The target is a BolA family transcriptional regulator from Alphaproteobacteria, with this sequence: MTMKDRMERKLTSGFHPQQLEIVDESEDHRGHGGYLEGGETHFRVLMRARSLKGMSRVARQRAVMSCLKAEMDERVHALALDVDV

We start from this 84-residue minibinder: GIYVNELTFEGAKIEATYDADTRKLTVKVTGAKEPLLVFVPSGDGVVEYEEAKDGENVREVDAKNILFLGNKPKFVIVADSLRQ

Every structure and outcome here is a computed prediction, with no assay behind it.

Our first mutant carries L82E, and the predicted outcome for engagement of the target is a loss. Leu82 sits in a binder loop and just brushes the target's Arg57. Glutamate might seem a natural partner for arginine, but this mutant cannot be placed reliably on the target, so contacts offer no explanation. The starting design remains the template, our best so far.

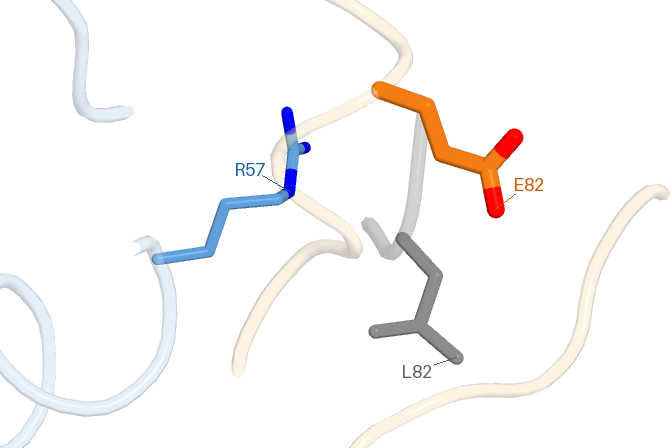
L82E beside target Arg57, overlaid on the template's pose, with the old side chain gray, the new one orange and the target blue. These views use one predicted model apiece and draw its polar contacts as dashes; some don't hold up in repeat predictions, and the text doesn't count them.

Next is V78H, and the consequence is greatly weakened predicted binding. Val78, on the binder's sixth strand, nestles against the target's Gln61, Met65, Leu79 and Leu81. With histidine, no dependable arrangement emerges. A larger, polar ring is probably a poor match for this mostly greasy pocket.

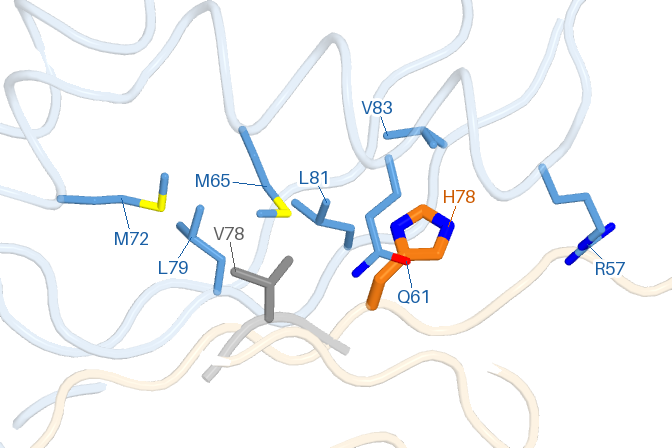
V78H overlaid on the template's pose, among target Gln61, Met65, Leu79 and Leu81.

One position back, I77Y strongly disfavors modelled binding. The binder's Ile77 forms backbone hydrogen bonds with the target's His77 and Leu79, pairing the chains as in a sheet. Tyrosine has the same backbone groups, yet the mutant's placement is uncertain, so those bonds alone don't explain the loss.

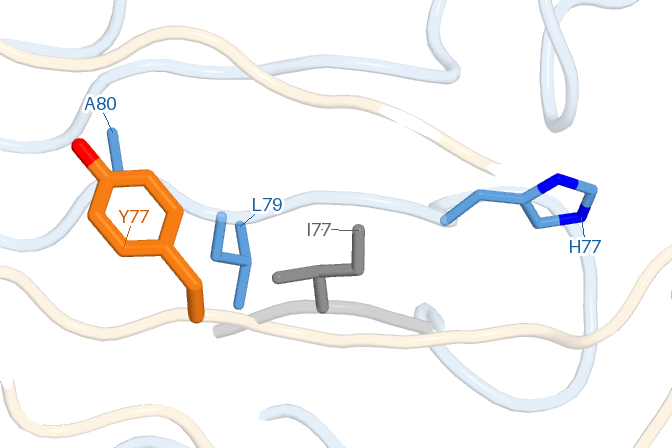
I77Y overlaid on the template's pose, with target His77, Leu79 and Ala80.

Now take N5D and V76T together: the predicted outcome is a large improvement. On the binder's first strand, Asn5 touches the target's Gly33 and hydrogen bonds to its His42 and the backbone of its His77; Asp5 keeps only the His42 bond. In a binder loop, Thr76 retains valine's packing against target Met72 and His77, and adds a hydrogen bond to the backbone of the target's Val76. The binder's Pro41 also settles against target Met65 and Met72. Threonine offers valine's shape plus a hydroxyl, which plausibly helps, but we cannot separate the replacements. Both enter the template.

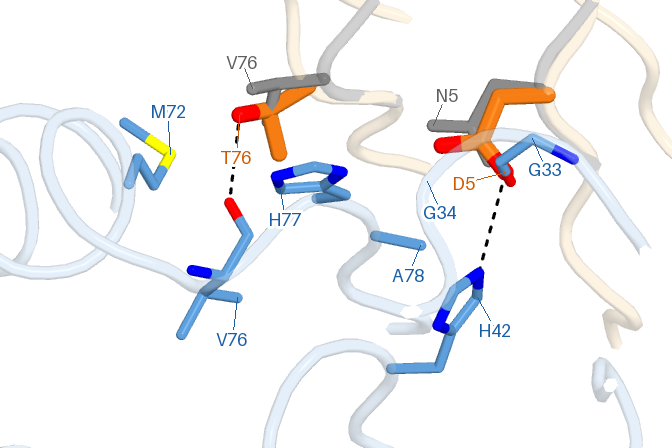
N5D and V76T with target Gly33, His42, Met72, Val76 and His77.

The consequence of V78Y is much weaker predicted binding. Valine's fit against the target's Gln61, Met65, Leu79 and Leu81 gives way to a complex too uncertain to interpret. Taken with histidine, tyrosine suggests that this pocket prefers a compact, nonpolar side chain.

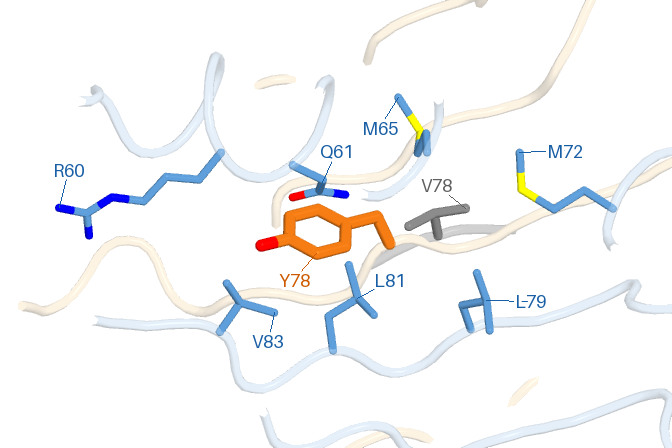
V78Y overlaid on the template's pose, among target Gln61, Met65, Leu79 and Leu81.

E48R, on the binder's fifth strand, is predicted to disfavor binding heavily. Glu48 makes a salt bridge with the target's Arg62, whereas arginine finds no lasting partner. The binder's Leu37 and Asp80 also lose hydrogen bonds to the target. The likely cause is the charge reversal, which removes an attraction to this helix.

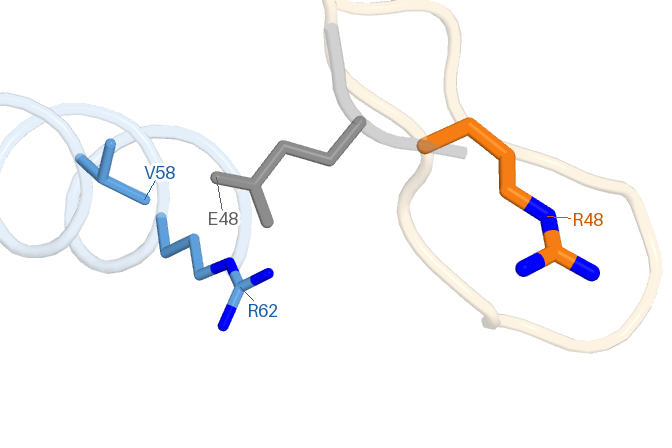
E48R with target Val58 and Arg62.

For K74R, the computed outcome is a large loss of engagement. From its binder loop, Lys74 hydrogen bonds to the backbone of the target's Met72 and Asp73. Arginine keeps the charge, but the binder no longer docks convincingly. Perhaps its broad, flat tip cannot sit where lysine's small amino group does.

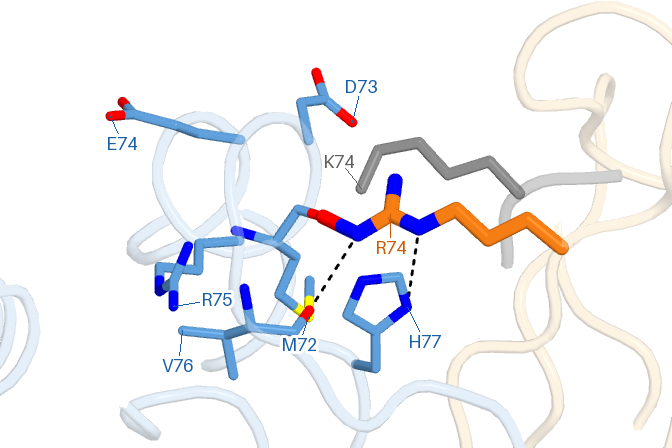
K74R with target Met72, Asp73 and neighboring residues through His77.

The expected consequence of G43Q is sharply weakened binding. Gly43, in a binder loop, grazes the target's Lys69 and Asp73, and glutamine makes no persistent contact. Its neighbors suffer too: Pro41 leaves target Met65 and Met72, and the binder's Asp44 loses its salt bridge to target Lys69. The loop may need glycine's small size or flexibility to lie close.

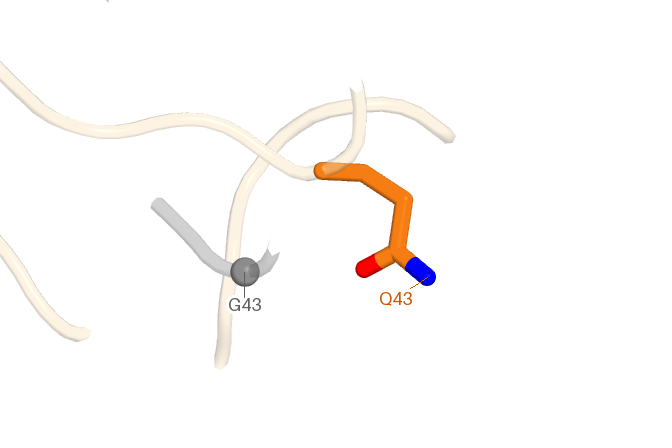
G43Q with the template overlaid on the mutant's pose, and no target residue near enough to draw.

On the binder's first strand, E6W strongly disfavors predicted binding. Glu6 hydrogen bonds to the target's His32 and, through its backbone, to the target's His42. Tryptophan instead lies against target Asp28, His29 and His32, with a backbone bond to His29. The broader packing apparently cannot make up for the original hydrogen bonds.

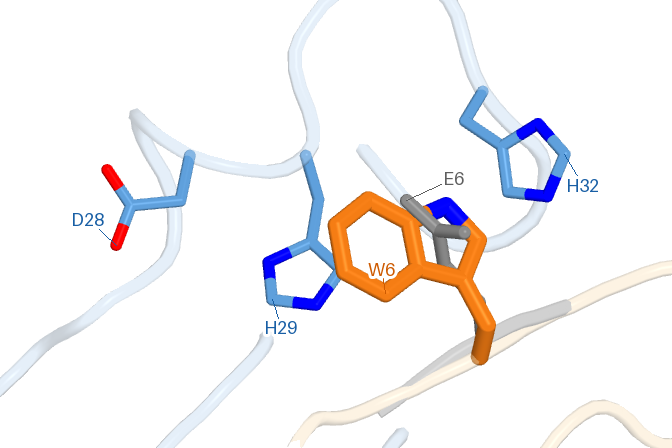
E6W with target Asp28, His29 and His32.

With F75T, the modelled outcome is a large loss. Phe75, in a binder loop, only skims the target's His77, yet threonine leaves the complex ill defined. So light a contact doesn't explain the result, though the ring may support the binder's own structure.

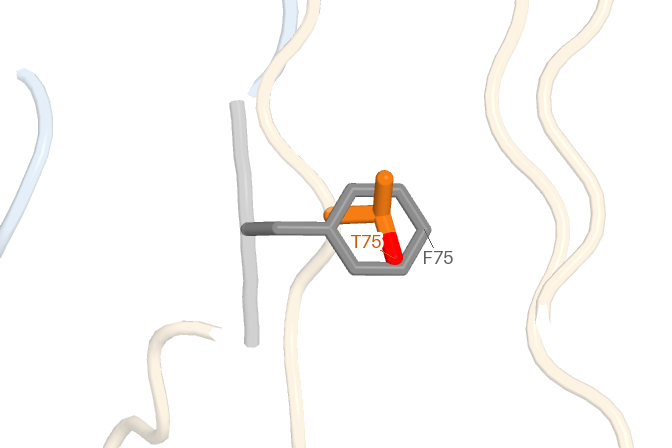
F75T, with no target residue close enough to show.

The consequence of S81R is strengthened predicted binding. Ser81, on the binder's sixth strand, hardly reaches the target's Arg57. Arginine forms a salt bridge with the target's Asp82, although it also approaches the target's Arg48, and the binder's Asp80 now lies near that same Asp82. The new attraction seems to outweigh these repulsions, and Arg81 joins the template.

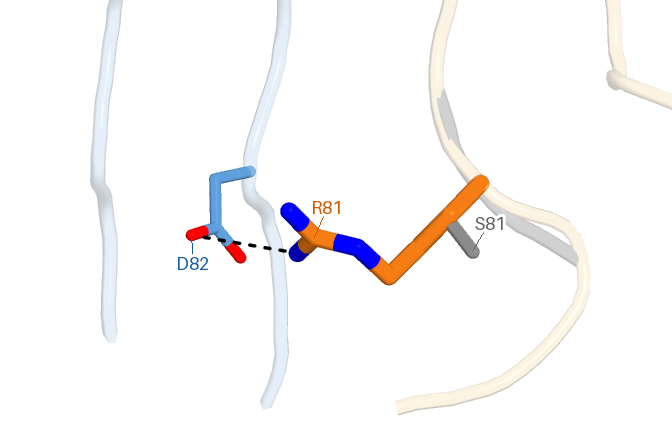
S81R with target Asp82.

Together, G43I and R81F weigh heavily against computed binding. Isoleucine adds bulk to the binder loop near target Lys69 and Asp73, while phenylalanine cannot keep the salt bridge to target Asp82. Either could be responsible, and we have no trustworthy picture of the new contacts.

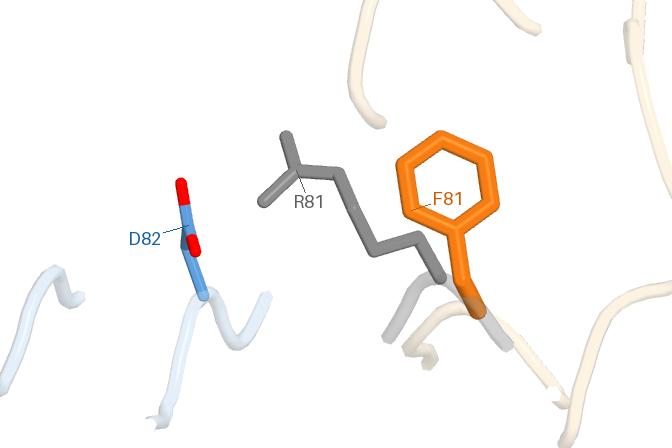
R81F with target Asp82.

For E50R with L82H, the predicted outcome is a large loss. In the template's loops, Glu50 rests against the target's Val58, and the backbone of Leu82 hydrogen bonds to the target's Arg57. Extra positive charge near this arginine-bearing helix may be unwelcome, but the mutant's position is unresolved and neither replacement can be singled out.

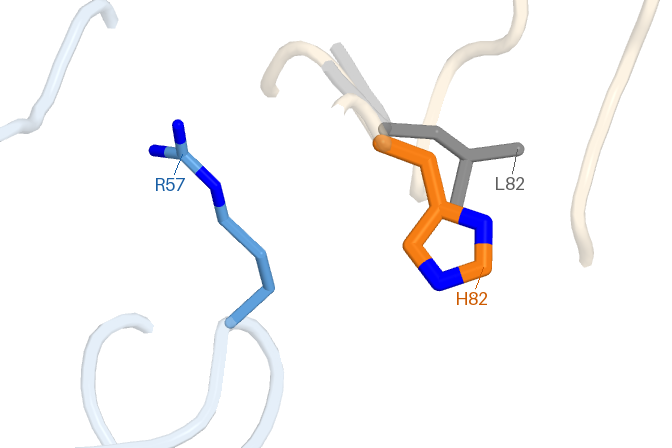
L82H with target Arg57.

The consequence of E48L with V78S is far weaker modelled binding. Leu48 gives up the salt bridge to target Arg62 and merely grazes target Val58. Ser78 adds a hydrogen bond to the target's Gln61 and still touches its Met65 and Leu79, but no longer packs against Gln61 or Leu81. Both the lost charge pair and the less well filled pocket could contribute.

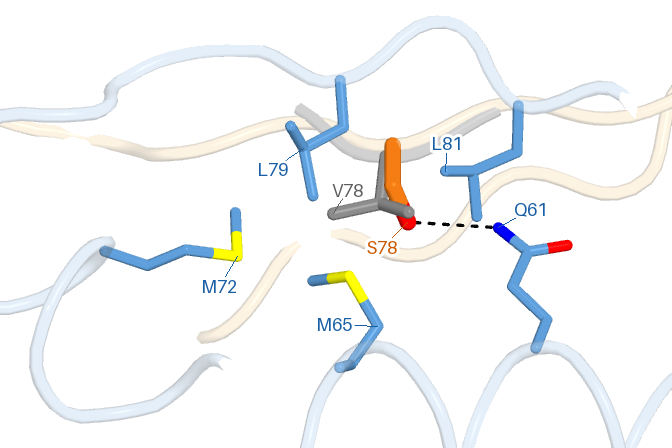
V78S with target Gln61, Met65, Met72, Leu79 and Leu81.

The pair E50D and D80S strongly disfavors predicted binding. Aspartate shortens the binder side chain that reaches target Val58. Serine replaces the sixth strand's Asp80, which leans on target Leu81 and hydrogen bonds to the backbone of target Val83. Any relief of repulsion from target Asp82 appears insufficient, though without a reliable complex we cannot divide the blame.

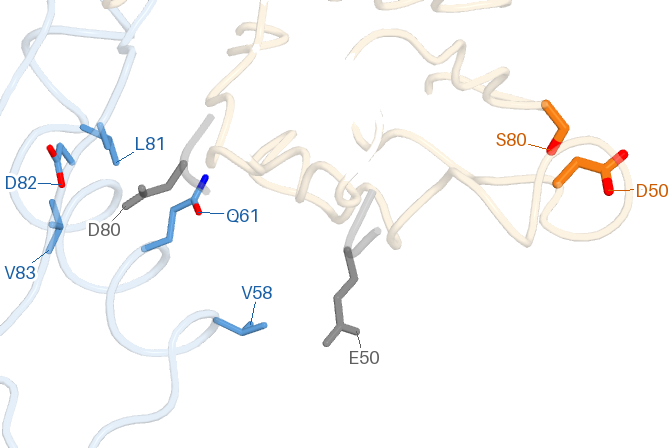
E50D and D80S overlaid on the template's pose, with target Val58, Leu81, Asp82 and Val83.

Now D5N with F39Q, where the predicted outcome is an improvement. The binder's Asp5 has only glancing contacts in the template, and the restored asparagine packs against target His77. On the binder's fourth strand, Phe39 touches target Gln61, Arg62 and Met65, while glutamine keeps only Met65. Meanwhile, the binder's Val4, Glu6 and Thr8 gain backbone hydrogen bonds to the target's Gly34, Gly33 and His29, respectively. Better seating of the first strand may explain the gain, though neither replacement earns the credit alone. This mutant becomes the template.

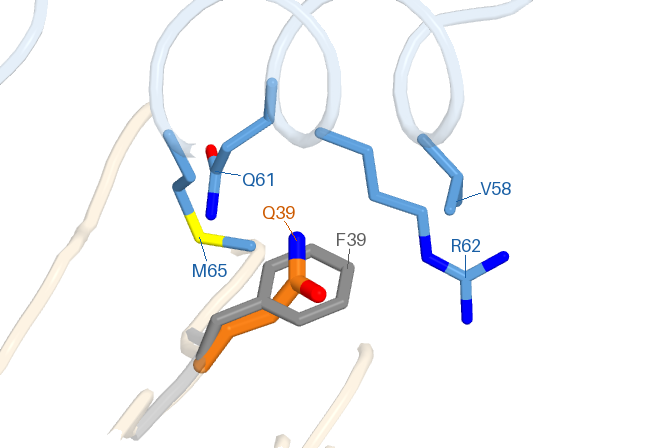
F39Q with target Val58, Gln61, Arg62 and Met65.

The computed consequence of V4S is weakened binding. Serine keeps valine's backbone hydrogen bond to target Gly34, so the local contact doesn't explain it. Farther off, the binder's Gly43 and Asp44 lose their links to target Asp73 and Lys69. Valine favors strands more than serine does, and may help hold the binder's shape.

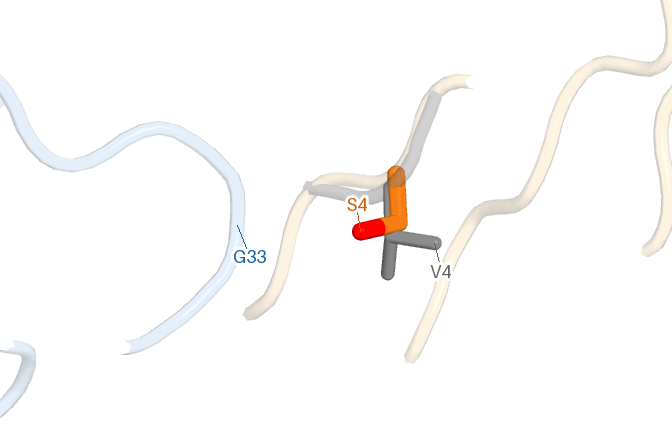
V4S with target Gly33.

V38S combined with L82Y is expected to disfavor binding strongly. On the binder's fourth strand, position 38 stays at the fringe of target Gln61. Tyr82 loses leucine's backbone hydrogen bond to target Arg57, and the binder's first strand loses backbone bonds to target Gly33 and His29. A less stable strand or a bulkier loop residue could each shift the binder.

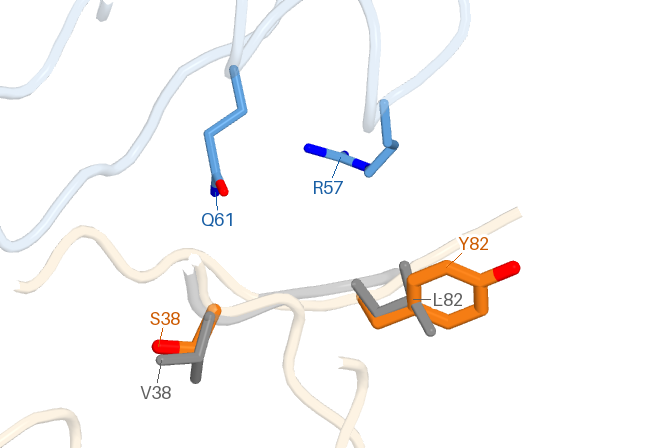
V38S and L82Y with target Arg57 and Gln61.

For E6Q with V38S, the predicted outcome is a large loss. The binder's Ser38, like valine, scarcely meets target Gln61, but Gln6 holds none of glutamate's contacts with target His32, Gly33 and His42. The binder's Val4, Pro41 and Gly43 lose contacts too. This fits a preference for glutamate at position 6, although V38S appears in both of these losing pairs and may share responsibility.

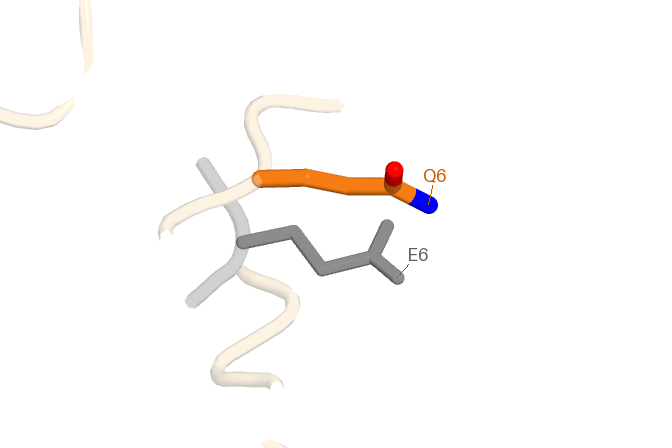
E6Q with the template overlaid on the mutant's pose, and no target residue within drawing range.

The best design overall is therefore the template that emerges from D5N with F39Q. It differs from the start by F39Q, V76T and S81R, has a confidently modelled interface, and is predicted to bind far better: GIYVNELTFEGAKIEATYDADTRKLTVKVTGAKEPLLVQVPSGDGVVEYEEAKDGENVREVDAKNILFLGNKPKFTIVADRLRQ

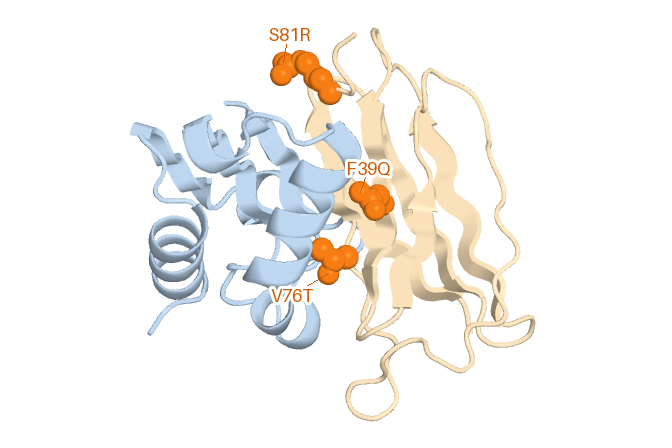
The whole final complex, with the target pale blue, the binder pale orange, and the side chains from F39Q, V76T and S81R as orange spheres.

So what does this target want? The predictions favor a binder strand, Ile77 through Ala79, whose backbone pairs with the target's His77, Leu79 and Leu81, with a compact, nonpolar Val78 in the pocket by target Met65. Just before that strand, they favor Lys74 and Thr76, both offering hydrogen bonds to the target's backbone. On the binder's first strand, they favor Val4 and a glutamate at position 6 facing target His32, while nonpolar Leu7 and Phe9 cover target Ala80.

Along the target's helix, the favored designs set the binder's acidic Glu48 and Asp44 opposite Arg62 and Lys69, with packing from binder Leu37 and Pro41 and a glycine at position 43. Glutamine is accommodated at binder position 39, though never tested alone. Arginine is preferred to serine at 81, although its salt bridge is not among the final design's contacts.

The predictions argue against rings at binder position 78, charge reversal at 48 and bulk at 43. They also counsel care with conservative replacements such as K74R, and with the binder's Phe75 and Leu82, where a light touch on the target does not mean a residue is free to change.